The target is a PRD domain-containing protein from Vibrionaceae, possibly a single domain of it: MISQVAHDGTVKAVDLLVSEWQLDTSTEQLQMAMTHLARATDRILSDQPITQGLDEDILAEIISDDDFPVIQATNRQILGGFGIEQAPDAENTFFLSNLFSLYCAK

The starting binder is a nanobody of 117 residues: EVQLVESGGGLVQTGGSLRLSCTASGSISILYVMGWYRQVPGTQYELVAGIIDETTKLYEDSVKGRFTISRDNAKNTLYLQMNSLKPEDTGMYYCAGAPRGRSSKSWGQGTQVTVSS

The predicted pose of the binder on its target:
Amino acid sequence: MISQVAHDGTVKAVDLLVSEWQLDTSTEQLQMAMTHLARATDRILSDQPITQGLDEDILAEIISDDDFPVIQATNRQILGGFGIEQAPDAENTFFLSNLFSLYCAK
Amino acid sequence: EVQLVESGGGLVQTGGSLRLSCTASGSISILYVMGWYRQVPGTQYELVAGIIDETTKLYEDSVKGRFTISRDNAKNTLYLQMNSLKPEDTGMYYCAGAPRGRSSKSWGQGTQVTVSS
């Protein structure tokens, strides 16, 4: 069960990703990423964020990718739809990995 | 803790190919990220290729277009196909992985790759 804020922000995120990245809404990858987004943002808004993030070596490769500026900008725009200006570090690493994976699969 | 075992290393000439395999003692499906690392004696480990979940692949610039990482959860195996090998690819290659929510990795014992000129 997720909050109304998490639901509404997730709908906005799906709309953005469909319009800008032309993602197929029927794919399991997009559905799982949006489920994670909804649950993770609920944790953040309930002040219960996870504390262990993505593997640091994998994260470093994501950050160094030429497409990372697009990923980071999209992440900030999506989180803004939940009223989240700065996500806790550990949660943010999984937002970035999910968006990176979606971008690569588009 | 999952135990990882590498195989497939060996001696090969410049321009040759090798395929590394990494088999897990438990199911690799619990590992959210996996990767191949290499170390030349006296240097730090470096990530050569990574995979997120089953689909998203990442490569160090020096191996792009030559190496391919892949993962087959049904065979409980991670692979690294290495083509167009160069002497600078010589090193000990390690398989590693971590589940979601853990940053510390499980590591294999390594397999030696030696590329002669």
């Amino acid at each position: 069960m997720i909050s109304q804020v998490a639901h509404d922000g997730t709908v906005k995120a799906v709309d953005l990703l469909v319009s800008e990245w032309q993602l197929d809404t029927s794919t399991e990858q997009l559905q799982m990423a949006m489920t994670h987004l909804a649950r993770a943002t609920d944790r953040i808004l309930s002040d219960q964020p996870i504390t262990q993030g993505l593997d640091e070596d994998i994260l470093a490769e994501i950050i160094s990718d030429d497409d990372f500026p697009v990923i980071q900008a999209t992440n900030r725009q999506i989180l803004g739809g939940f009223g989240i200006e700065q996500a806790p570090d550990a949660e943010n690493t999984f937002f970035l990995s999910n968006l990176f994976s979606l971008y690569c699969a588009k | 803790e999952v135990q990882l075992v590498e195989s497939g290393g060996g001696l090969v000439q410049t321009g040759g190919s090798l395929r590394l395999s990494c088999t897990a003692s438990g199911s690799i499906s619990i590992l959210y990220v996996m990767g191949w690392y290499r170390q030349v004696p006296g240097t730090q480990y470096e990530l050569v290729a990574g995979i997120i979940d089953e689909t998203t692949k990442l490569y160090e610039d020096s191996v792009k277009g030559r190496f391919t990482i892949s993962r087959d959860n049904a065979k409980n195996t991670l692979y690294l196909q290495m083509n167009s090998l160069k002497p600078e690819d010589t090193g000990m290659y390690y398989c590693a992985g971590a589940p979601r929510g853990r940053s510390s990795k499980s590591w294999g014992q390594g397999t030696q790759v030696t590329v002669s000129s």

The site is largely helical. The target's Leu54, Ile58, Ile62, Phe94 and Phe100 offer a hydrophobic surface, with acidic Asp55, Asp57 and Glu61 and polar Ser97 and Ser101 alongside. The nanobody meets it with all three CDR loops and with framework residues Tyr37 and Leu47. Numbering runs sequentially along each chain, not by an antibody scheme, and every mutation is in the nanobody. All the structures and changes in binding here come from computation, not experiment.

The first round puts isoleucine in place of Tyr32 in CDR1 and phenylalanine in place of Tyr59 in CDR2, and the pair is computed to be strongly unfavorable. Tyr32 lies against the target's Leu54 and Phe94 and hydrogen-bonds to its Ser97, while Tyr59 only grazes its Glu61. The variant cannot be placed reliably. Losing the ring and hydroxyl of Tyr32 is the likelier cause, though the mutations are not tested separately.

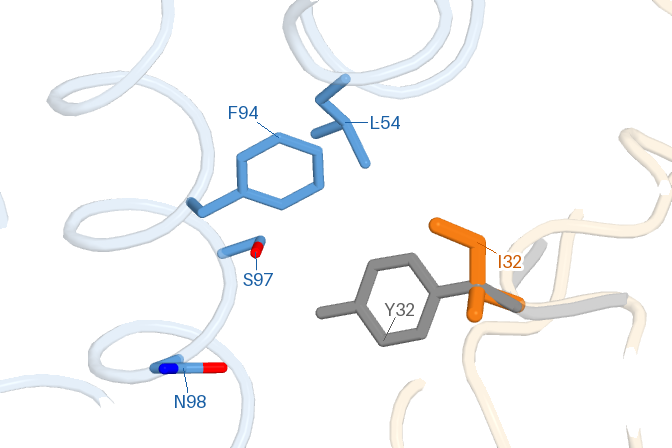
Isoleucine in place of Tyr32, overlaid on the earlier pose near the target's Leu54, Phe94 and Ser97, with the old side chain gray, the new one orange and target residues blue. Each close-up shows one of several predicted models, with close polar atoms joined by dashes; the text follows the consensus of the predictions, so the two can differ.

Lysine in place of Thr56, in CDR2, is computed to be favorable. The threonine rests against the target's Phe100, Ser101 and Cys104 and hydrogen-bonds to Ser101. Lysine gives up that bond but keeps the packing, and its amine reaches the target's Asp65 to form a salt bridge, which plausibly explains the gain. Elsewhere, the nanobody's Tyr32 leaves the target's Leu54 and Phe94 and bonds to the backbone of Asn98. This becomes the best design so far.

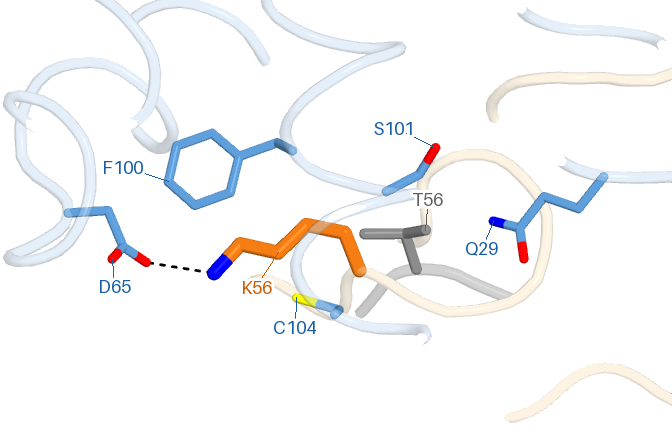
Lysine in place of Thr56, with the target's Asp65, Phe100, Ser101 and Cys104.

Round three tries threonine in place of Arg100 in CDR3, which is computed to be highly unfavorable. In the best design so far, this arginine stretches along the target's Met32 and His36 and hydrogen-bonds to its Asn98. Threonine has much less reach and no charge, and the variant finds no dependable binding position, so the arginine stays.

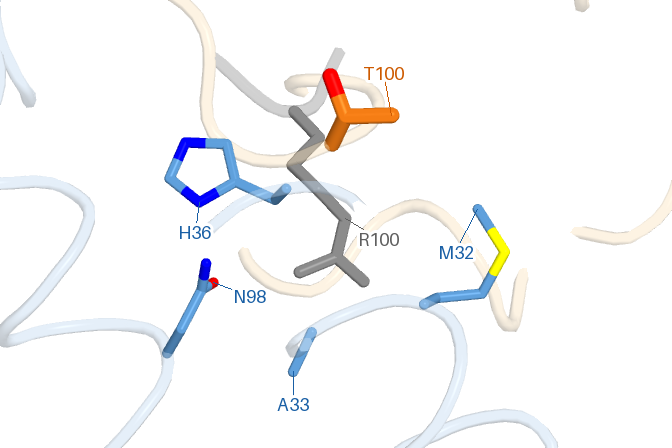
Threonine in place of Arg100, with the target's Met32, His36 and Asn98.

Next come methionine in place of Thr55 and isoleucine in place of Lys56, together computed to be very unfavorable. Thr55 hydrogen-bonds to the target's Gln29 and the backbone of its Ser101, and nestles against Cys104 and Ala105. Methionine lacks the hydroxyl for those bonds, and isoleucine cannot pair with the target's Asp65. Either loss could be why no trustworthy complex emerges.

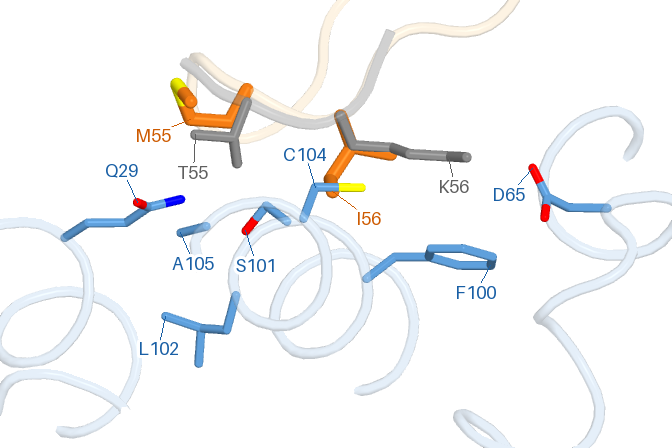
Methionine in place of Thr55 and isoleucine in place of Lys56, overlaid on the earlier pose near the target's Gln29, Asp65, Ser101 and Cys104.

With histidine in place of Leu58, also in CDR2, the change is computed to be sharply unfavorable. The leucine sits against the target's Ile58 and Glu61. A flat, polar imidazole is probably a poor substitute beside that isoleucine, even with a glutamate nearby, but the variant's placement is too uncertain to show what happens.

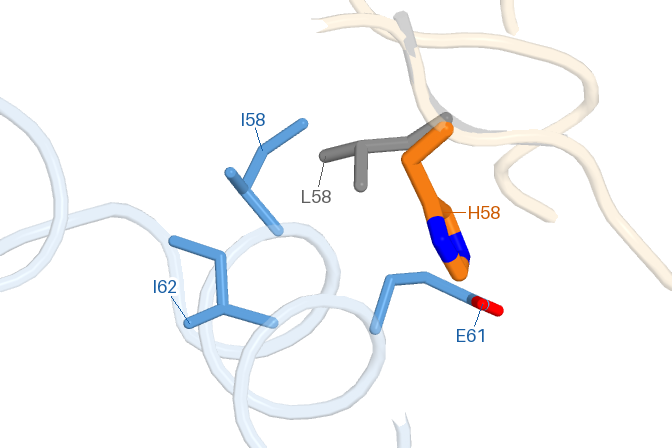
Histidine in place of Leu58, overlaid on the earlier pose near the target's Ile58, Glu61 and Ile62.

Round six puts arginine in place of Asp53 in CDR2 and is computed to be strongly unfavorable. The aspartate leans against the target's Gln29. Arginine reverses the charge and adds considerable length, perhaps more than fits against the target's helices; the prediction settles on no convincing arrangement.

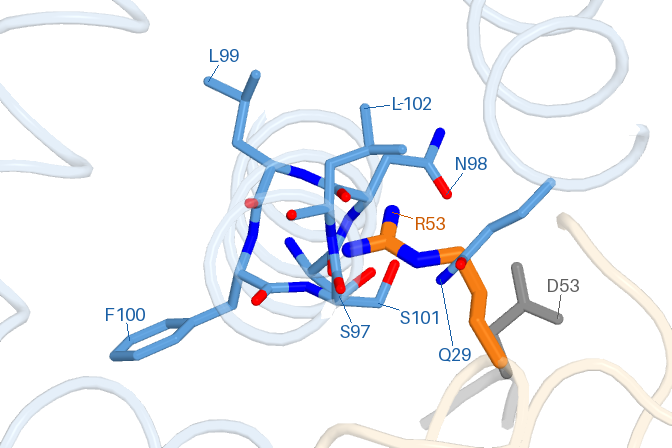
Arginine in place of Asp53, overlaid on the earlier pose near the target's Gln29 and residues Ser97 to Leu102.

At the same position, glycine in place of Asp53 is computed to be favorable. Glycine gives up the packing against the target's Gln29 and only brushes its Ser101, but the neighbors gain: the nanobody's Thr55 and the backbone of its Ile52 each make a new hydrogen bond to Ser101, and its Val33 meets the target's Leu54. Removing the side chain seems to let CDR2 settle closer, although Tyr32 loses its bonds to the target's Ser97 and Asn98 backbone. Gly53 joins Lys56 in the best design so far.

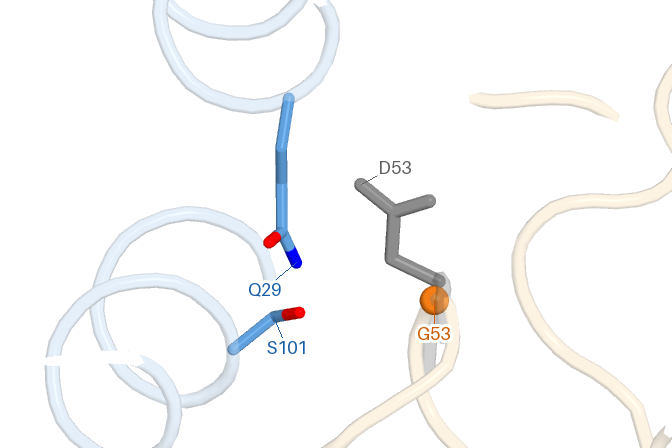
Glycine in place of Asp53, with the target's Gln29 and Ser101.

Round eight combines tryptophan in place of Val33, in CDR1, with tyrosine in place of Lys56, and the result is computed to be heavily unfavorable. Val33 contacts the target's Leu54 and Ile58; tryptophan keeps Leu54 but trades Ile58 for Asp55. Tyrosine spreads over the target's Ile62, Phe100, Ser101 and Cys104, but the salt bridge to Asp65 is gone and the nanobody moves. The added bulk, the lost charge or both may be responsible.

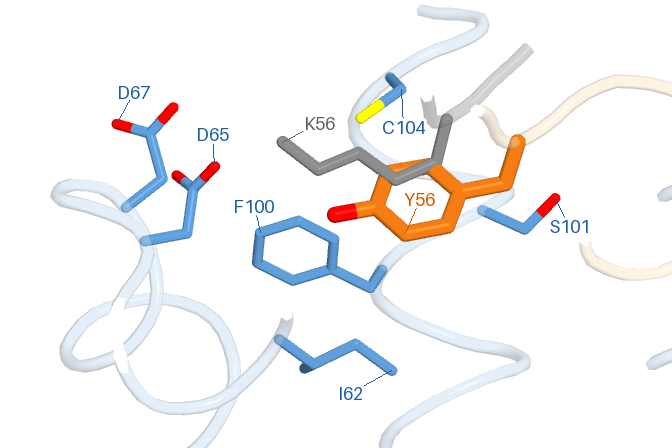
Tyrosine in place of Lys56, with the target's Ile62, Asp65, Phe100 and Cys104.

Threonine in place of Arg100 returns, now alongside Gly53, and is computed to be markedly unfavorable. The arginine's contacts with the target's Met32, His36 and Asn98 give way to threonine hydrogen bonds with Gln29 and Ser101. The nanobody's Tyr32 also loses a bond to Asn98, and the Ile52 backbone its bond to Ser101. The new contacts apparently do not repay these losses.

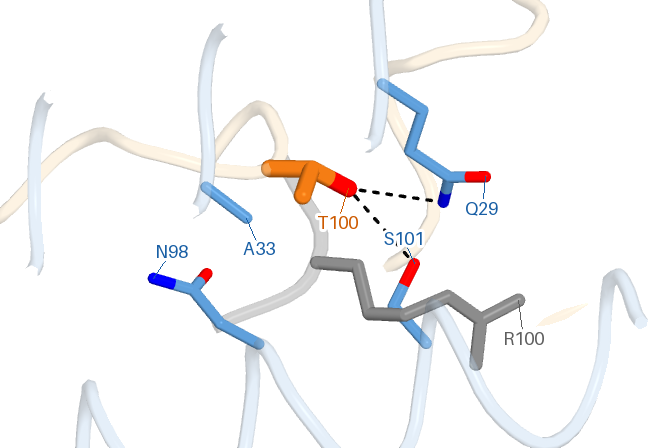
Threonine in place of Arg100 near the target's Gln29, Asn98 and Ser101, with the earlier nanobody overlaid on the new pose.

Round ten pairs threonine in place of Arg100 with aspartate in place of Arg102, both in CDR3, and this is computed to be favorable. Here threonine keeps the arginine's contact with the target's His36 and its hydrogen bond to Asn98. The nanobody's Tyr32 takes over against the target's Met32, also lying along Gln29 and bonding to its backbone, while CDR2 loses the bonds to Ser101 that came with Gly53.

Asp102 is the only difference from the previous round, so it makes the threonine workable, though it is never tried alone. Its own contacts do not explain this, since arginine and aspartate both merely skim the target's Phe94; an effect on loop shape or charge is possible. Both mutations are carried forward.

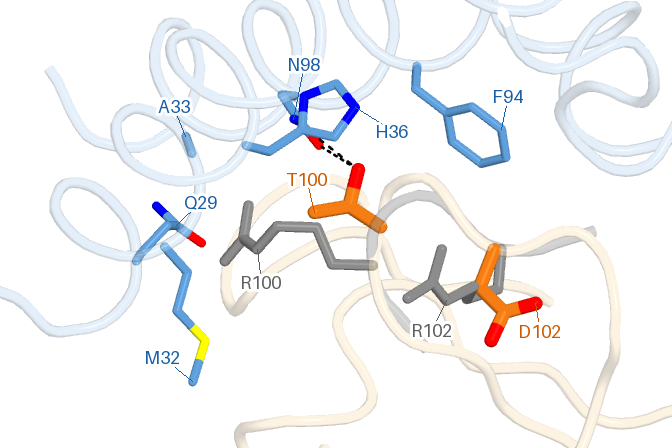
Threonine in place of Arg100 and aspartate in place of Arg102, with the target's Met32, His36, Phe94 and Asn98.

Leucine in place of Thr100 follows, and is computed to be very unfavorable. It keeps the packing against the target's His36 and Asn98 and adds Met32, but cannot hydrogen-bond to Asn98 as threonine and arginine can. The nanobody's Tyr32 also loses its bonds to the target's Gln29 backbone and Ser101. Extra hydrophobic contact seems a poor exchange for this polar network.

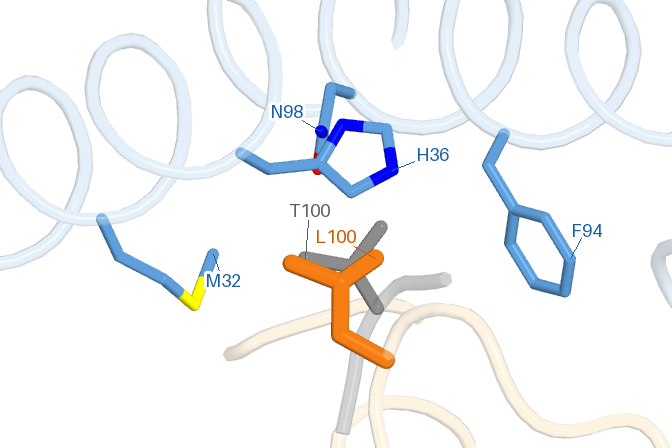
Leucine in place of Thr100, with the target's Met32, His36 and Asn98.

In round twelve, leucine in place of Ile30 in CDR1 is computed to be essentially neutral. These similar side chains both make only glancing contact with the target's Met32, so little is at stake. The best design so far keeps its isoleucine.

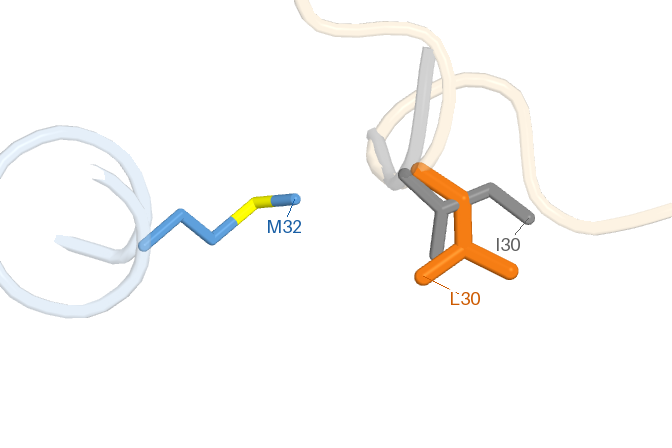
Leucine in place of Ile30, with the target's Met32.

Putting serine in place of Gly53 is computed to be strongly unfavorable. Glycine lies just within reach of the target's Gln29 and Ser101, whereas serine makes no lasting contact. The nanobody slides, and its Tyr32 leaves the target's Gln29 and Met32 for Cys104. Aspartate was accommodated earlier, but the present arrangement may need the clearance or backbone freedom of glycine.

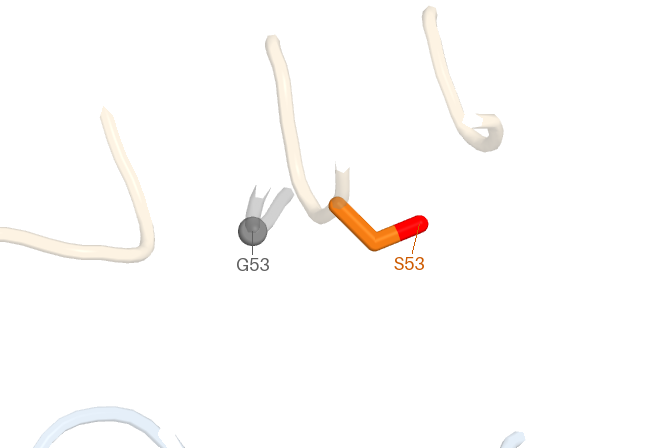
Serine in place of Gly53, with the earlier nanobody overlaid on the new pose and no target residue close enough to draw.

Glycine in place of Ser29, in CDR1, together with histidine in place of Gly53 is computed to be highly unfavorable. The serine's faint contact with the target's Glu28 and Met32 disappears. Histidine reaches the target's Cys104 and Ala105, but the nanobody's Tyr32, Glu54 and Thr55 all lose hydrogen bonds to Gln29. Crowding at position 53 would fit the other results there, although a more flexible CDR1 could contribute.

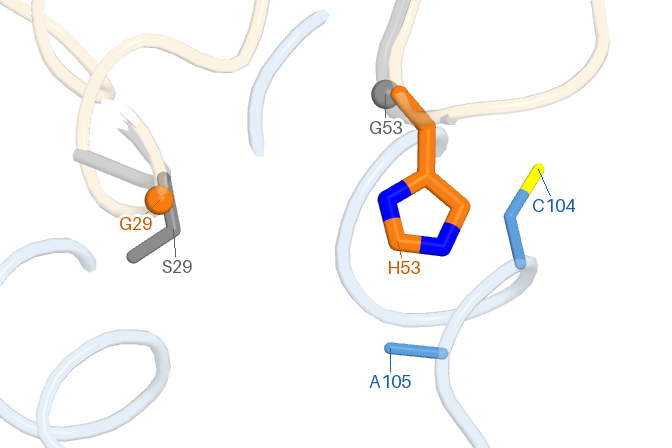
Glycine in place of Ser29 and histidine in place of Gly53 near the target's Cys104 and Ala105, with the earlier nanobody overlaid on the new pose.

Round fifteen introduces arginine in place of Ser103 in CDR3, a mutation computed to be sharply unfavorable. The small serine tucks against the target's Gln52 and hydrogen-bonds to it. Arginine finds no stable partner, and the nanobody repositions, taking its Tyr32 away from the target's Met32 and Ser101. The spot appears to suit a short polar side chain.

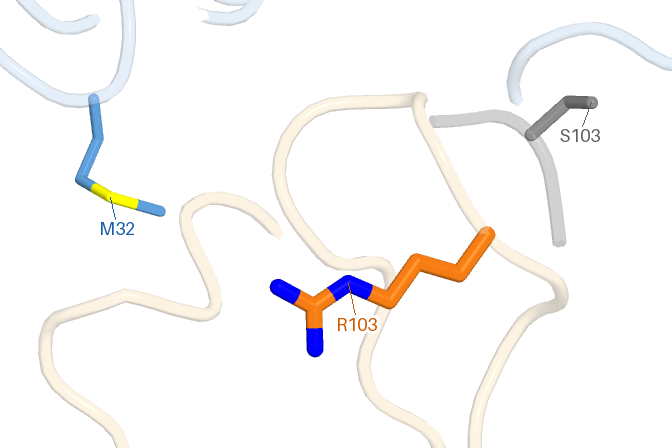
Arginine in place of Ser103 near the target's Met32, with the earlier nanobody overlaid on the new pose.

Histidine in place of Lys105, further along CDR3, is computed to be heavily unfavorable. The lysine runs alongside the target's Asp55 and forms a salt bridge with it. Histidine, shorter and mostly uncharged, makes only slight contact with the target's Phe94, and the nanobody docks in a different way altogether. That suggests the salt bridge helps set its orientation.

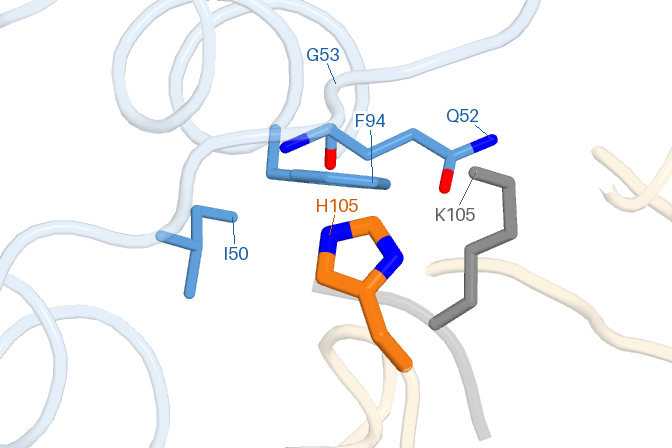
Histidine in place of Lys105 near the target's Ile50, Gln52, Gly53 and Phe94, with the earlier nanobody overlaid on the new pose.

Valine in place of Tyr32 and serine in place of Thr100 are jointly computed to be very unfavorable. Tyrosine spans the target's Gln29, Met32 and Asn98, with hydrogen bonds to the Gln29 backbone and Ser101; valine retains only the Asn98 contact. Serine abandons the target's His36 and Asn98 for a bond to the Met32 backbone, and the nanobody is displaced. Both smaller side chains cover less of the same patch, so either may be at fault.

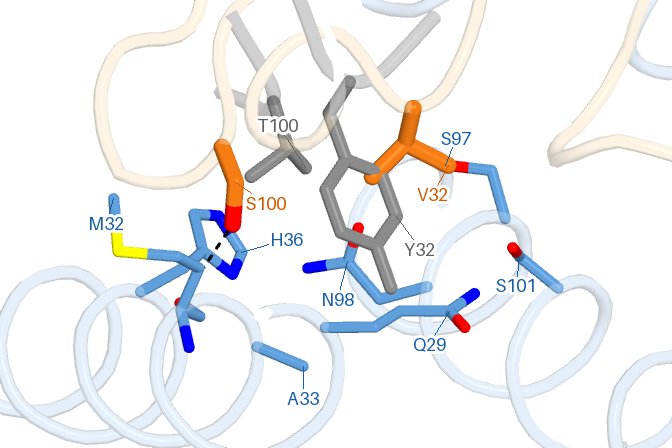
Valine in place of Tyr32 and serine in place of Thr100, with the target's Gln29, Met32, His36, Asn98 and Ser101.

The best design overall is the one from round ten, carrying Gly53, Lys56, Thr100 and Asp102. Together these are computed to be strongly favorable relative to the start, and the interface is predicted with confidence: EVQLVESGGGLVQTGGSLRLSCTASGSISILYVMGWYRQVPGTQYELVAGIIGETKKLYEDSVKGRFTISRDNAKNTLYLQMNSLKPEDTGMYYCAGAPTGDSSKSWGQGTQVTVSS

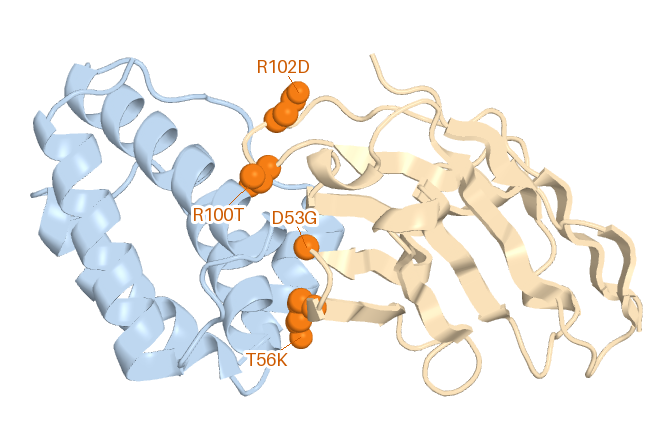
The final complex, with the target pale blue, the nanobody pale orange and the side chains that differ from the start as orange spheres.

For this target, the predictions favor a binder with a hydrophobic center flanked by salt bridges and hydrogen bonds. The nanobody's Val33, Leu47, Ile52 and Leu58 supply aliphatic cover for the target's Leu54, Ile58 and Ile62. Long, positive side chains at 56 and 105 pair with the target's Asp65 and Asp55, and the nanobody's Tyr37 also bonds to Asp55. On the polar side, the models prefer an aromatic ring with a hydroxyl at 32 and a threonine at 55 to link the target's Gln29 and Ser101, although both are only changed alongside other mutations. They also favor a hydrogen-bonding residue at 100 for the target's Asn98, with threonine succeeding only in the company of Asp102, a small polar residue at 103 for the target's Gln52, and glycine at 53.

The predictions argue against adding a side chain at 53, putting histidine at 58, giving up either lysine, or trading hydrogen bonds for hydrophobic bulk. Positive charge is favored where it has an acidic partner, while arginine at 53 or 103 fares poorly.